Mutating a nanobody against a Streptococcus suis DUF4839 protein

The target is a DUF4839 domain-containing protein from Streptococcus suis, possibly a single domain of it.

Target sequence: MTPDNPDFTYILSNPDEAKAKEFFEKYKGVIVEFDGHVAHVMPHGSYDTRFDYLIEGGDWVDENTSNYFGEPMKFENVNFYDLKLVEDTDSVQLGQNLHIKARITGVAKLGQLIFLEPVELRSR

Starting nanobody, numbered sequentially like the target: QVQLVESGGGLVQAGGSLRLSCAASGLIFSRYDLGWFRQAPGKEREFVAAIGKGGRTYYADSVKGRFTISRDNSKNTQYLQMNSLKPEDTAVYYCAADRMGQVDEEEKVDYWGQGTQVTVSS

All structures here are computed, and each change in binding reflects how a structure prediction model rates the variant's interface, not a measurement.

1. The nanobody mutation M100D, in CDR3, gives a much poorer predicted binder than the starting design, which remains the baseline. M100 lies against the target's strand residues H40, M42, D52, L54 and K74, and its backbone hydrogen bonds to K74. With aspartate, no reliable pose emerges. A short, charged side chain probably cannot cover this partly hydrophobic patch, and it may repel the target's D52.

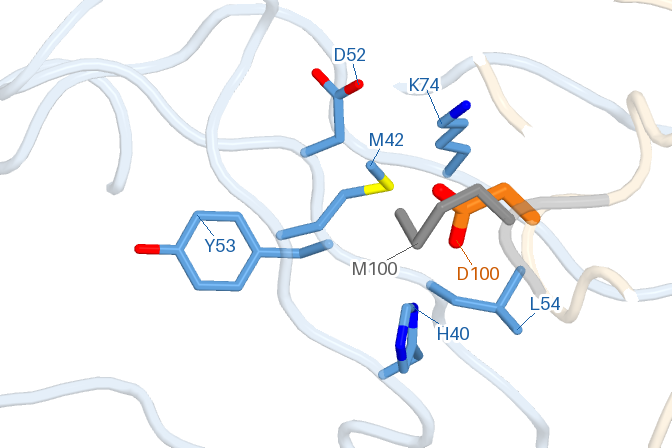
M100D near target residues H40, M42, D52, L54 and K74, with the old side chain in gray, the new one in orange and the target's residues in blue. Throughout, dashed lines are the polar contacts of just the one model drawn; the description keeps to bonds found in a majority of the models.

2. With Y58F in CDR2, the candidate is an equally good predicted binder, and the baseline stands. Tyrosine rests against the target's loop residues P15 and Q112. Phenylalanine keeps both contacts and adds L110, so the hydroxyl appears dispensable.

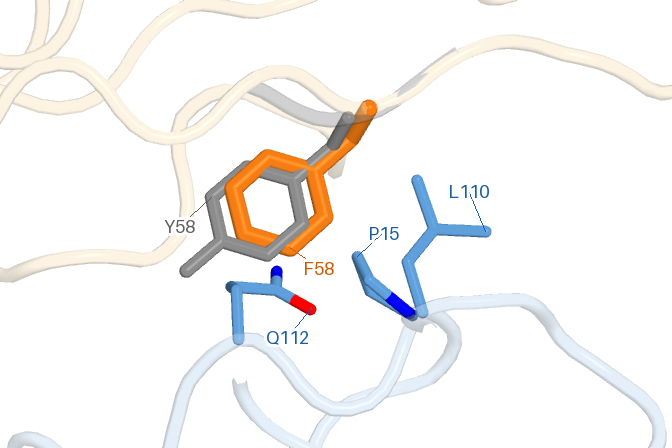
Y58F beside target residues P15, L110 and Q112.

3. Combining R56Y in CDR2 with D104Q in CDR3 yields a poorer predicted binder, which is set aside. Position 56 trades the target's helix residue L12 for P15 and Q112. D104 touches target L110 and hydrogen bonds to Q112, whereas glutamine only grazes Q112. The nanobody's F47 and Y58 also lose contacts with that loop, although which mutation disturbs it is unclear.

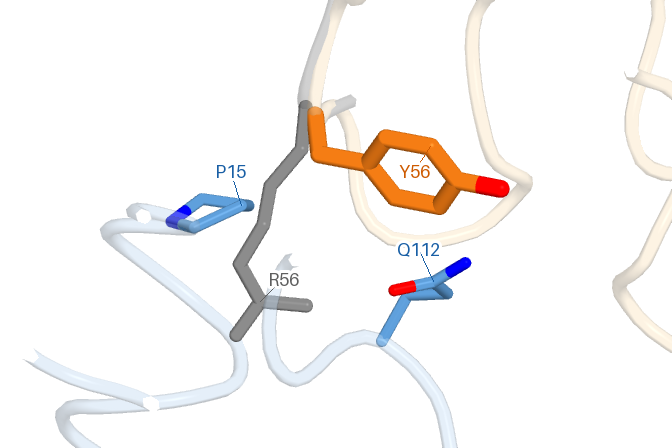
R56Y near target residues P15 and Q112, with the old nanobody laid onto the new pose.

4. R99L, in CDR3, makes neither a better nor a poorer predicted binder and is not kept. Leucine gives up arginine's salt bridge to target E63 but still packs against H40. Meanwhile, the nanobody's K53 gains contact with target Y68, and its R56 pairs with E71. Either these compensate or the lost bridge contributes little.

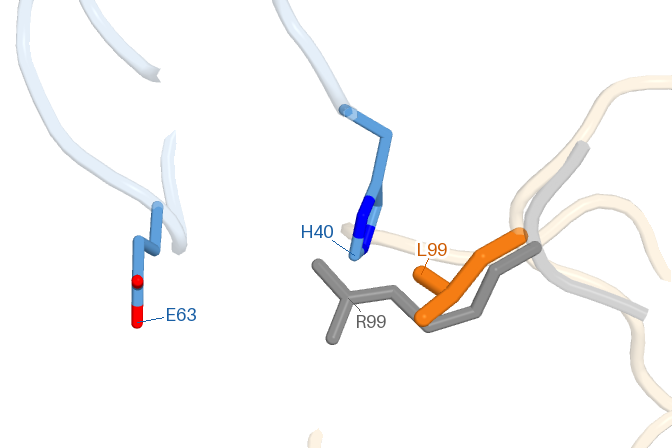
R99L beside target residues H40 and E63.

5. The candidate carrying K53Y in CDR2 and M100Y in CDR3 is a far poorer predicted binder and is discarded. Tyrosine cannot reproduce K53's salt bridge to target E56, and a rigid ring may fit badly where flexible M100 lies across the target's strands. No dependable pose is found, and the two effects cannot be separated.

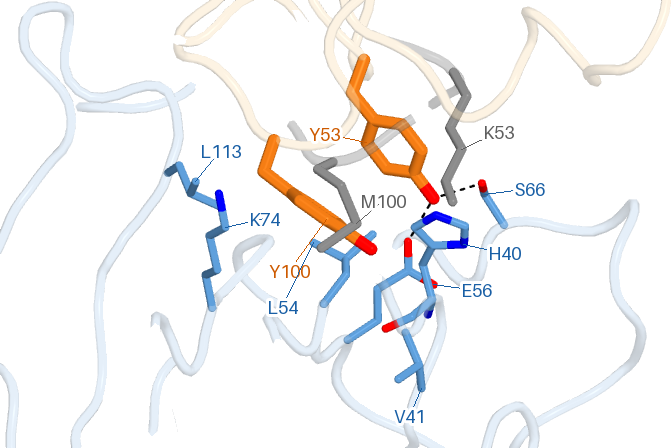
K53Y and M100Y among target residues including H40, L54, E56 and K74.

6. R31G, in CDR1, produces a better predicted binder and becomes the baseline. Arginine hydrogen bonds to target N64, while glycine only brushes E63 and N64. However, the nanobody's neighboring S30 now bonds to the backbone of N64, suggesting that removing the long side chain lets CDR1 settle against this loop. The K53 and R56 contacts seen in candidate 4 also return, though they brought no net gain there.

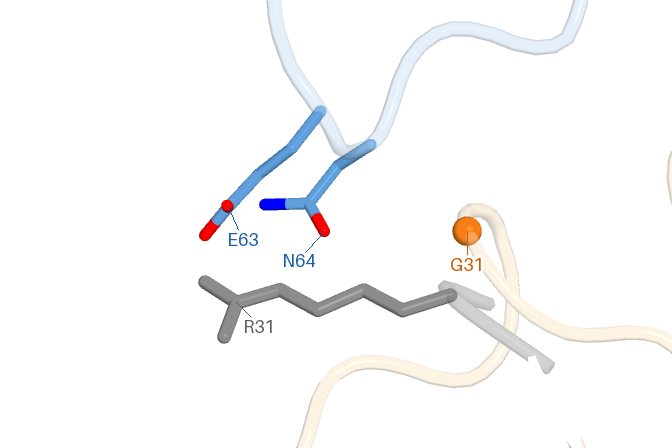
R31G beside target residues E63 and N64.

7. A much poorer predicted binder results from K53F, so lysine stays. In the baseline, K53 forms a salt bridge with target E56 and lies against S66 and Y68. Phenylalanine leaves the complex without a credible pose. As with tyrosine here, the likely cost is an uncharged, bulky ring facing an acidic residue.

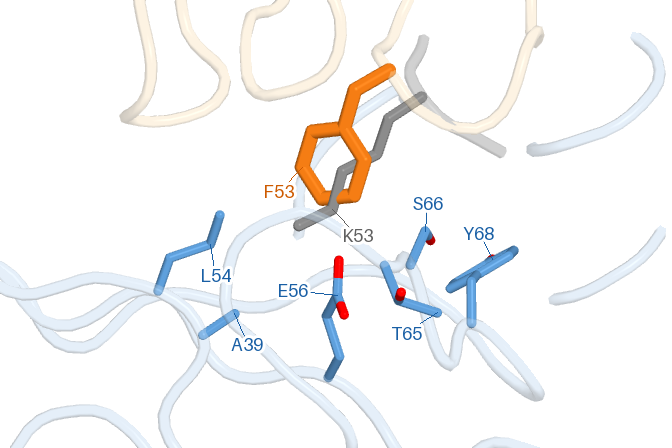
K53F among target residues including E56, S66 and Y68.

8. Together, G54R in CDR2 and Q102G in CDR3 make a poorer predicted binder, and the pair is dropped. G54 scarcely reaches the target's S66 and Y68, whereas arginine packs against both and hydrogen bonds to the backbone of Y68 and G70. The nanobody's K53 loses contact with Y68. Glycine at 102 forfeits a hydrogen bond to target K74 and packing against L113, losses that may outweigh the new contacts.

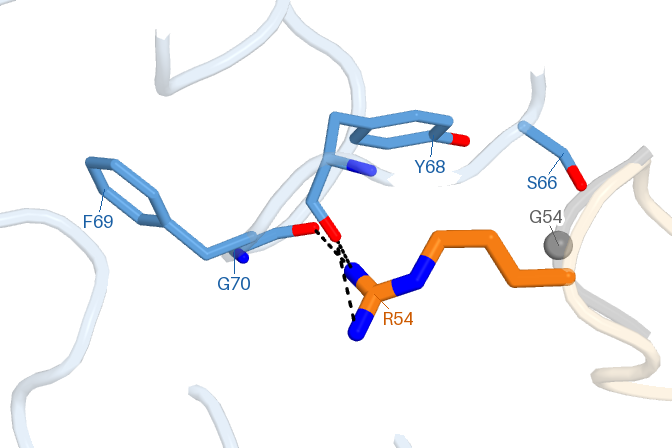
G54R beside target residues S66, Y68, F69 and G70.

9. S30H, in CDR1, is a poorer predicted binder than the baseline and is not retained. Histidine still touches target N64 but lacks serine's hydrogen bond to its backbone. A small polar side chain seems better suited to this close approach.

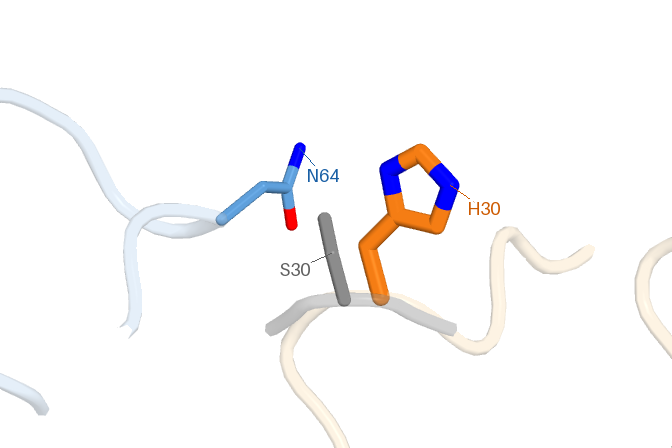
S30H beside target residue N64.

10. Pairing G54R with Y58F gives a better predicted binder, and both mutations join the baseline. R54 again lies along the target's S66 and Y68 and bonds to the backbone of Y68 and G70, whose carbonyls suit its hydrogen bond donors. F58 preserves the contacts with target P15, L110 and Q112, and the nanobody's R56 gains a bond to the backbone of G111. Because Y58F alone made no difference earlier, R54 is the likelier source of the gain, and Q102G the likelier liability in candidate 8. G54R is never tested alone, however.

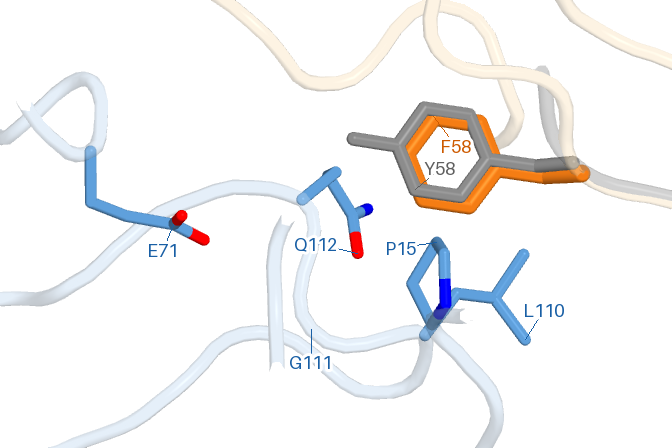
Y58F near target residues P15, E71, L110, G111 and Q112.

11. With S30R in CDR1 and Q102V in CDR3, the nanobody is a much poorer predicted binder, and neither mutation is kept. S30 bonds to the target's N64 backbone, while Q102 bonds to K74 and touches L113 and F115. The candidate has no reliable pose. Arginine may crowd the first site, and valine has no polar group for the second, so either could be responsible.

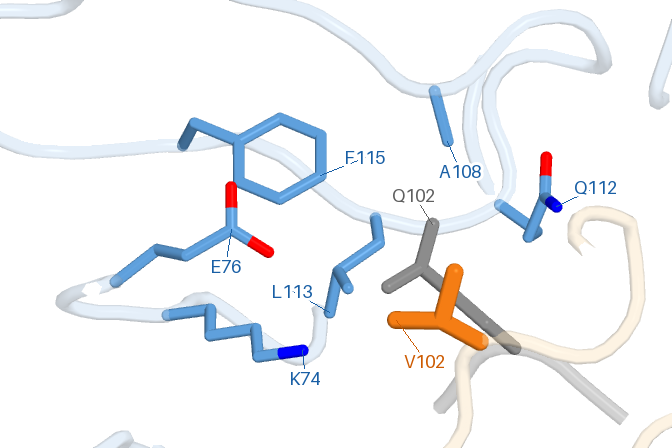
Q102V among target residues including K74, L113 and F115.

12. The adjacent CDR2 mutations T57N and F58M give a far poorer predicted binder, leaving the baseline unchanged. Both residues at 57 only skim target P15, and methionine touches the same P15, L110 and Q112 as phenylalanine. The nanobody's framework residue F47 does lose contact with L110, but the contacts do not account for so large a drop.

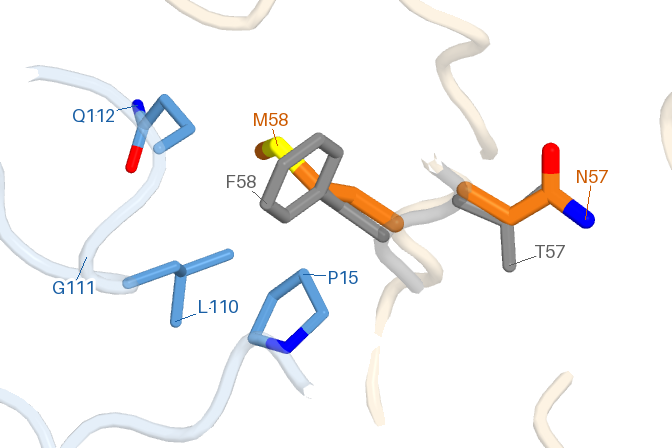
T57N and F58M near target residues P15, L110, G111 and Q112.

13. R99N in CDR3 makes a much poorer predicted binder and is rejected. In this baseline, R99 packs against the target's H40 and E63 and hydrogen bonds to N64 and the E63 backbone. With asparagine, no convincing pose is found. Since leucine was tolerated in the starting design, the problem may be too little nonpolar surface to cover H40, more than the missing charge.

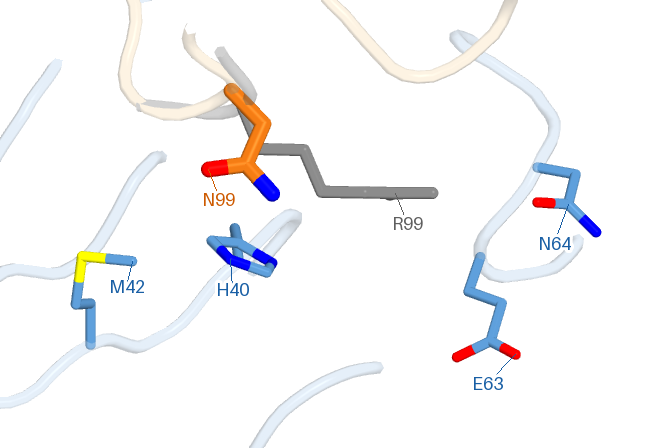
R99N near target residues H40, M42, E63 and N64.

14. The candidate with R56Q in CDR2 and D104Q in CDR3 is a poorer predicted binder and is not adopted. R56 touches target L12, forms a salt bridge with E71 and bonds to the backbone of G111 and Q112. Its shorter, neutral replacement merely grazes Y68. Q104 touches target Q112 but lacks aspartate's hydrogen bond and L110 contact, and the nanobody's K108 loses its salt bridge to E76. As in candidate 3, neither position can be singled out.

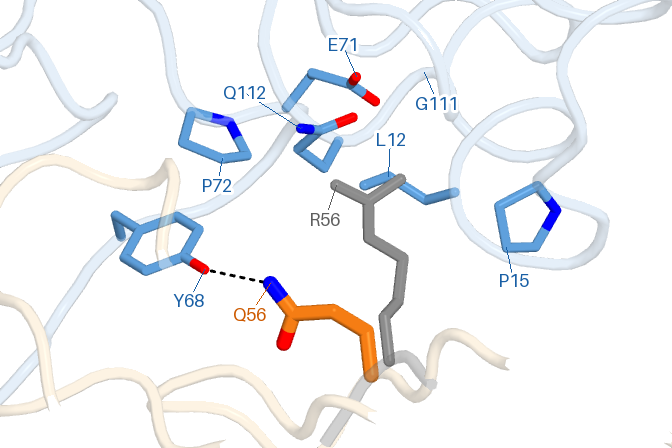
R56Q among target residues including L12, Y68, E71, G111 and Q112.

15. S30Y in CDR1 with F58L in CDR2 yields a far poorer predicted binder, so the baseline holds. The mutations replace the small serine at target N64 and the ring against P15, L110 and Q112, and no trustworthy pose remains. The result fits preferences for a small residue at 30 and an aromatic one at 58, without establishing either.

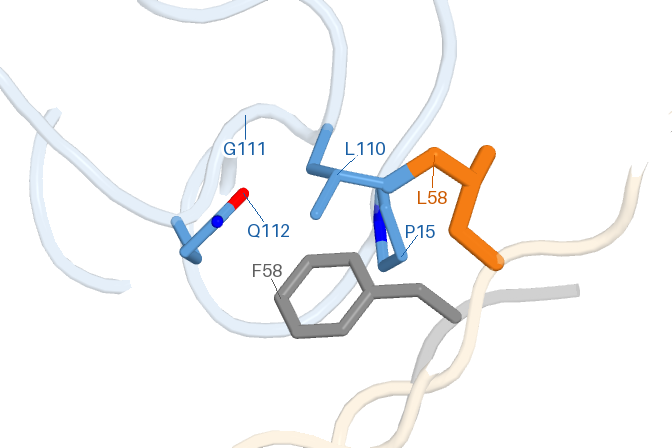
F58L near target residues P15, L110, G111 and Q112.

16. After I28Q in CDR1, the nanobody is about as good a predicted binder as the baseline, which is retained. Glutamine keeps isoleucine's contact with target N64 and adds a hydrogen bond to it. That bond may simply replace one to water, leaving little net benefit.

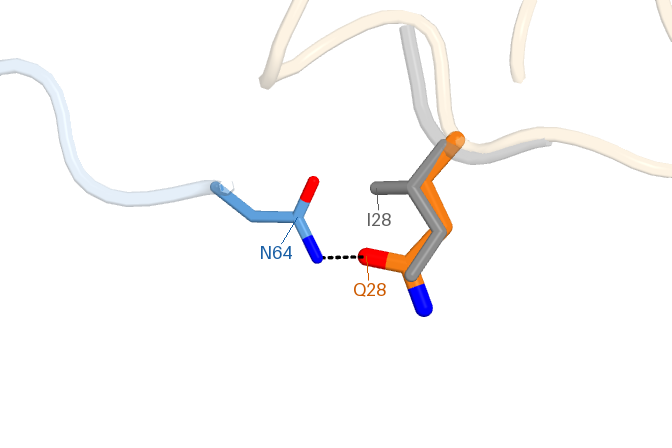
I28Q beside target residue N64.

The best design is candidate 10, which carries R31G, G54R and Y58F. It is a much better predicted binder than the starting nanobody, although its modelled interface is only moderately confident.

Final sequence: QVQLVESGGGLVQAGGSLRLSCAASGLIFSGYDLGWFRQAPGKEREFVAAIGKRGRTFYADSVKGRFTISRDNSKNTQYLQMNSLKPEDTAVYYCAADRMGQVDEEEKVDYWGQGTQVTVSS

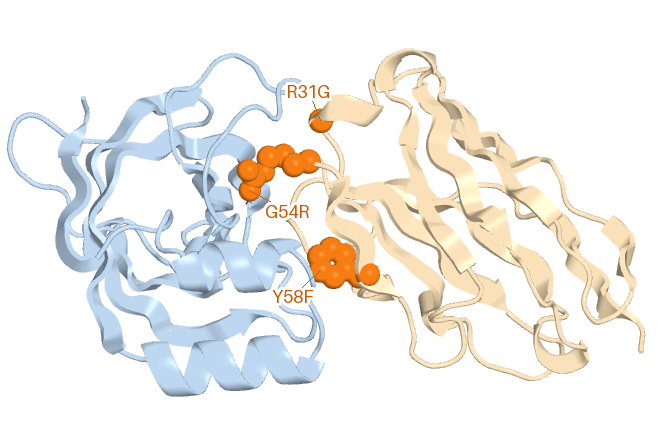
The final complex, with the target in pale blue, the nanobody in pale orange and the side chains that differ from the start as orange spheres.

For this target, the predictions favor a flexible, nonpolar M100 across the strand patch around H40, M42 and L54, with a basic K53 facing the target's E56. Nanobody position 99 appears to need enough nonpolar surface to cover target H40, supplied by arginine or, in the starting design, leucine. Beside the target's N64, small residues are preferred at nanobody positions 30 and 31, while 28 accepts isoleucine or glutamine.

Evidence from paired mutations is less certain. It favors arginine at nanobody position 54 for the target's Y68 and G70 backbone, arginine at 56 for E71 and G111, and an aromatic ring at 58 against P15 and L110. It also supports keeping the nanobody's Q102 and D104 as hydrogen bond partners for the target's K74 and Q112. The predictions argue against aspartate at nanobody position 100, aromatic rings at 53, asparagine at 99 and bulky side chains at 30.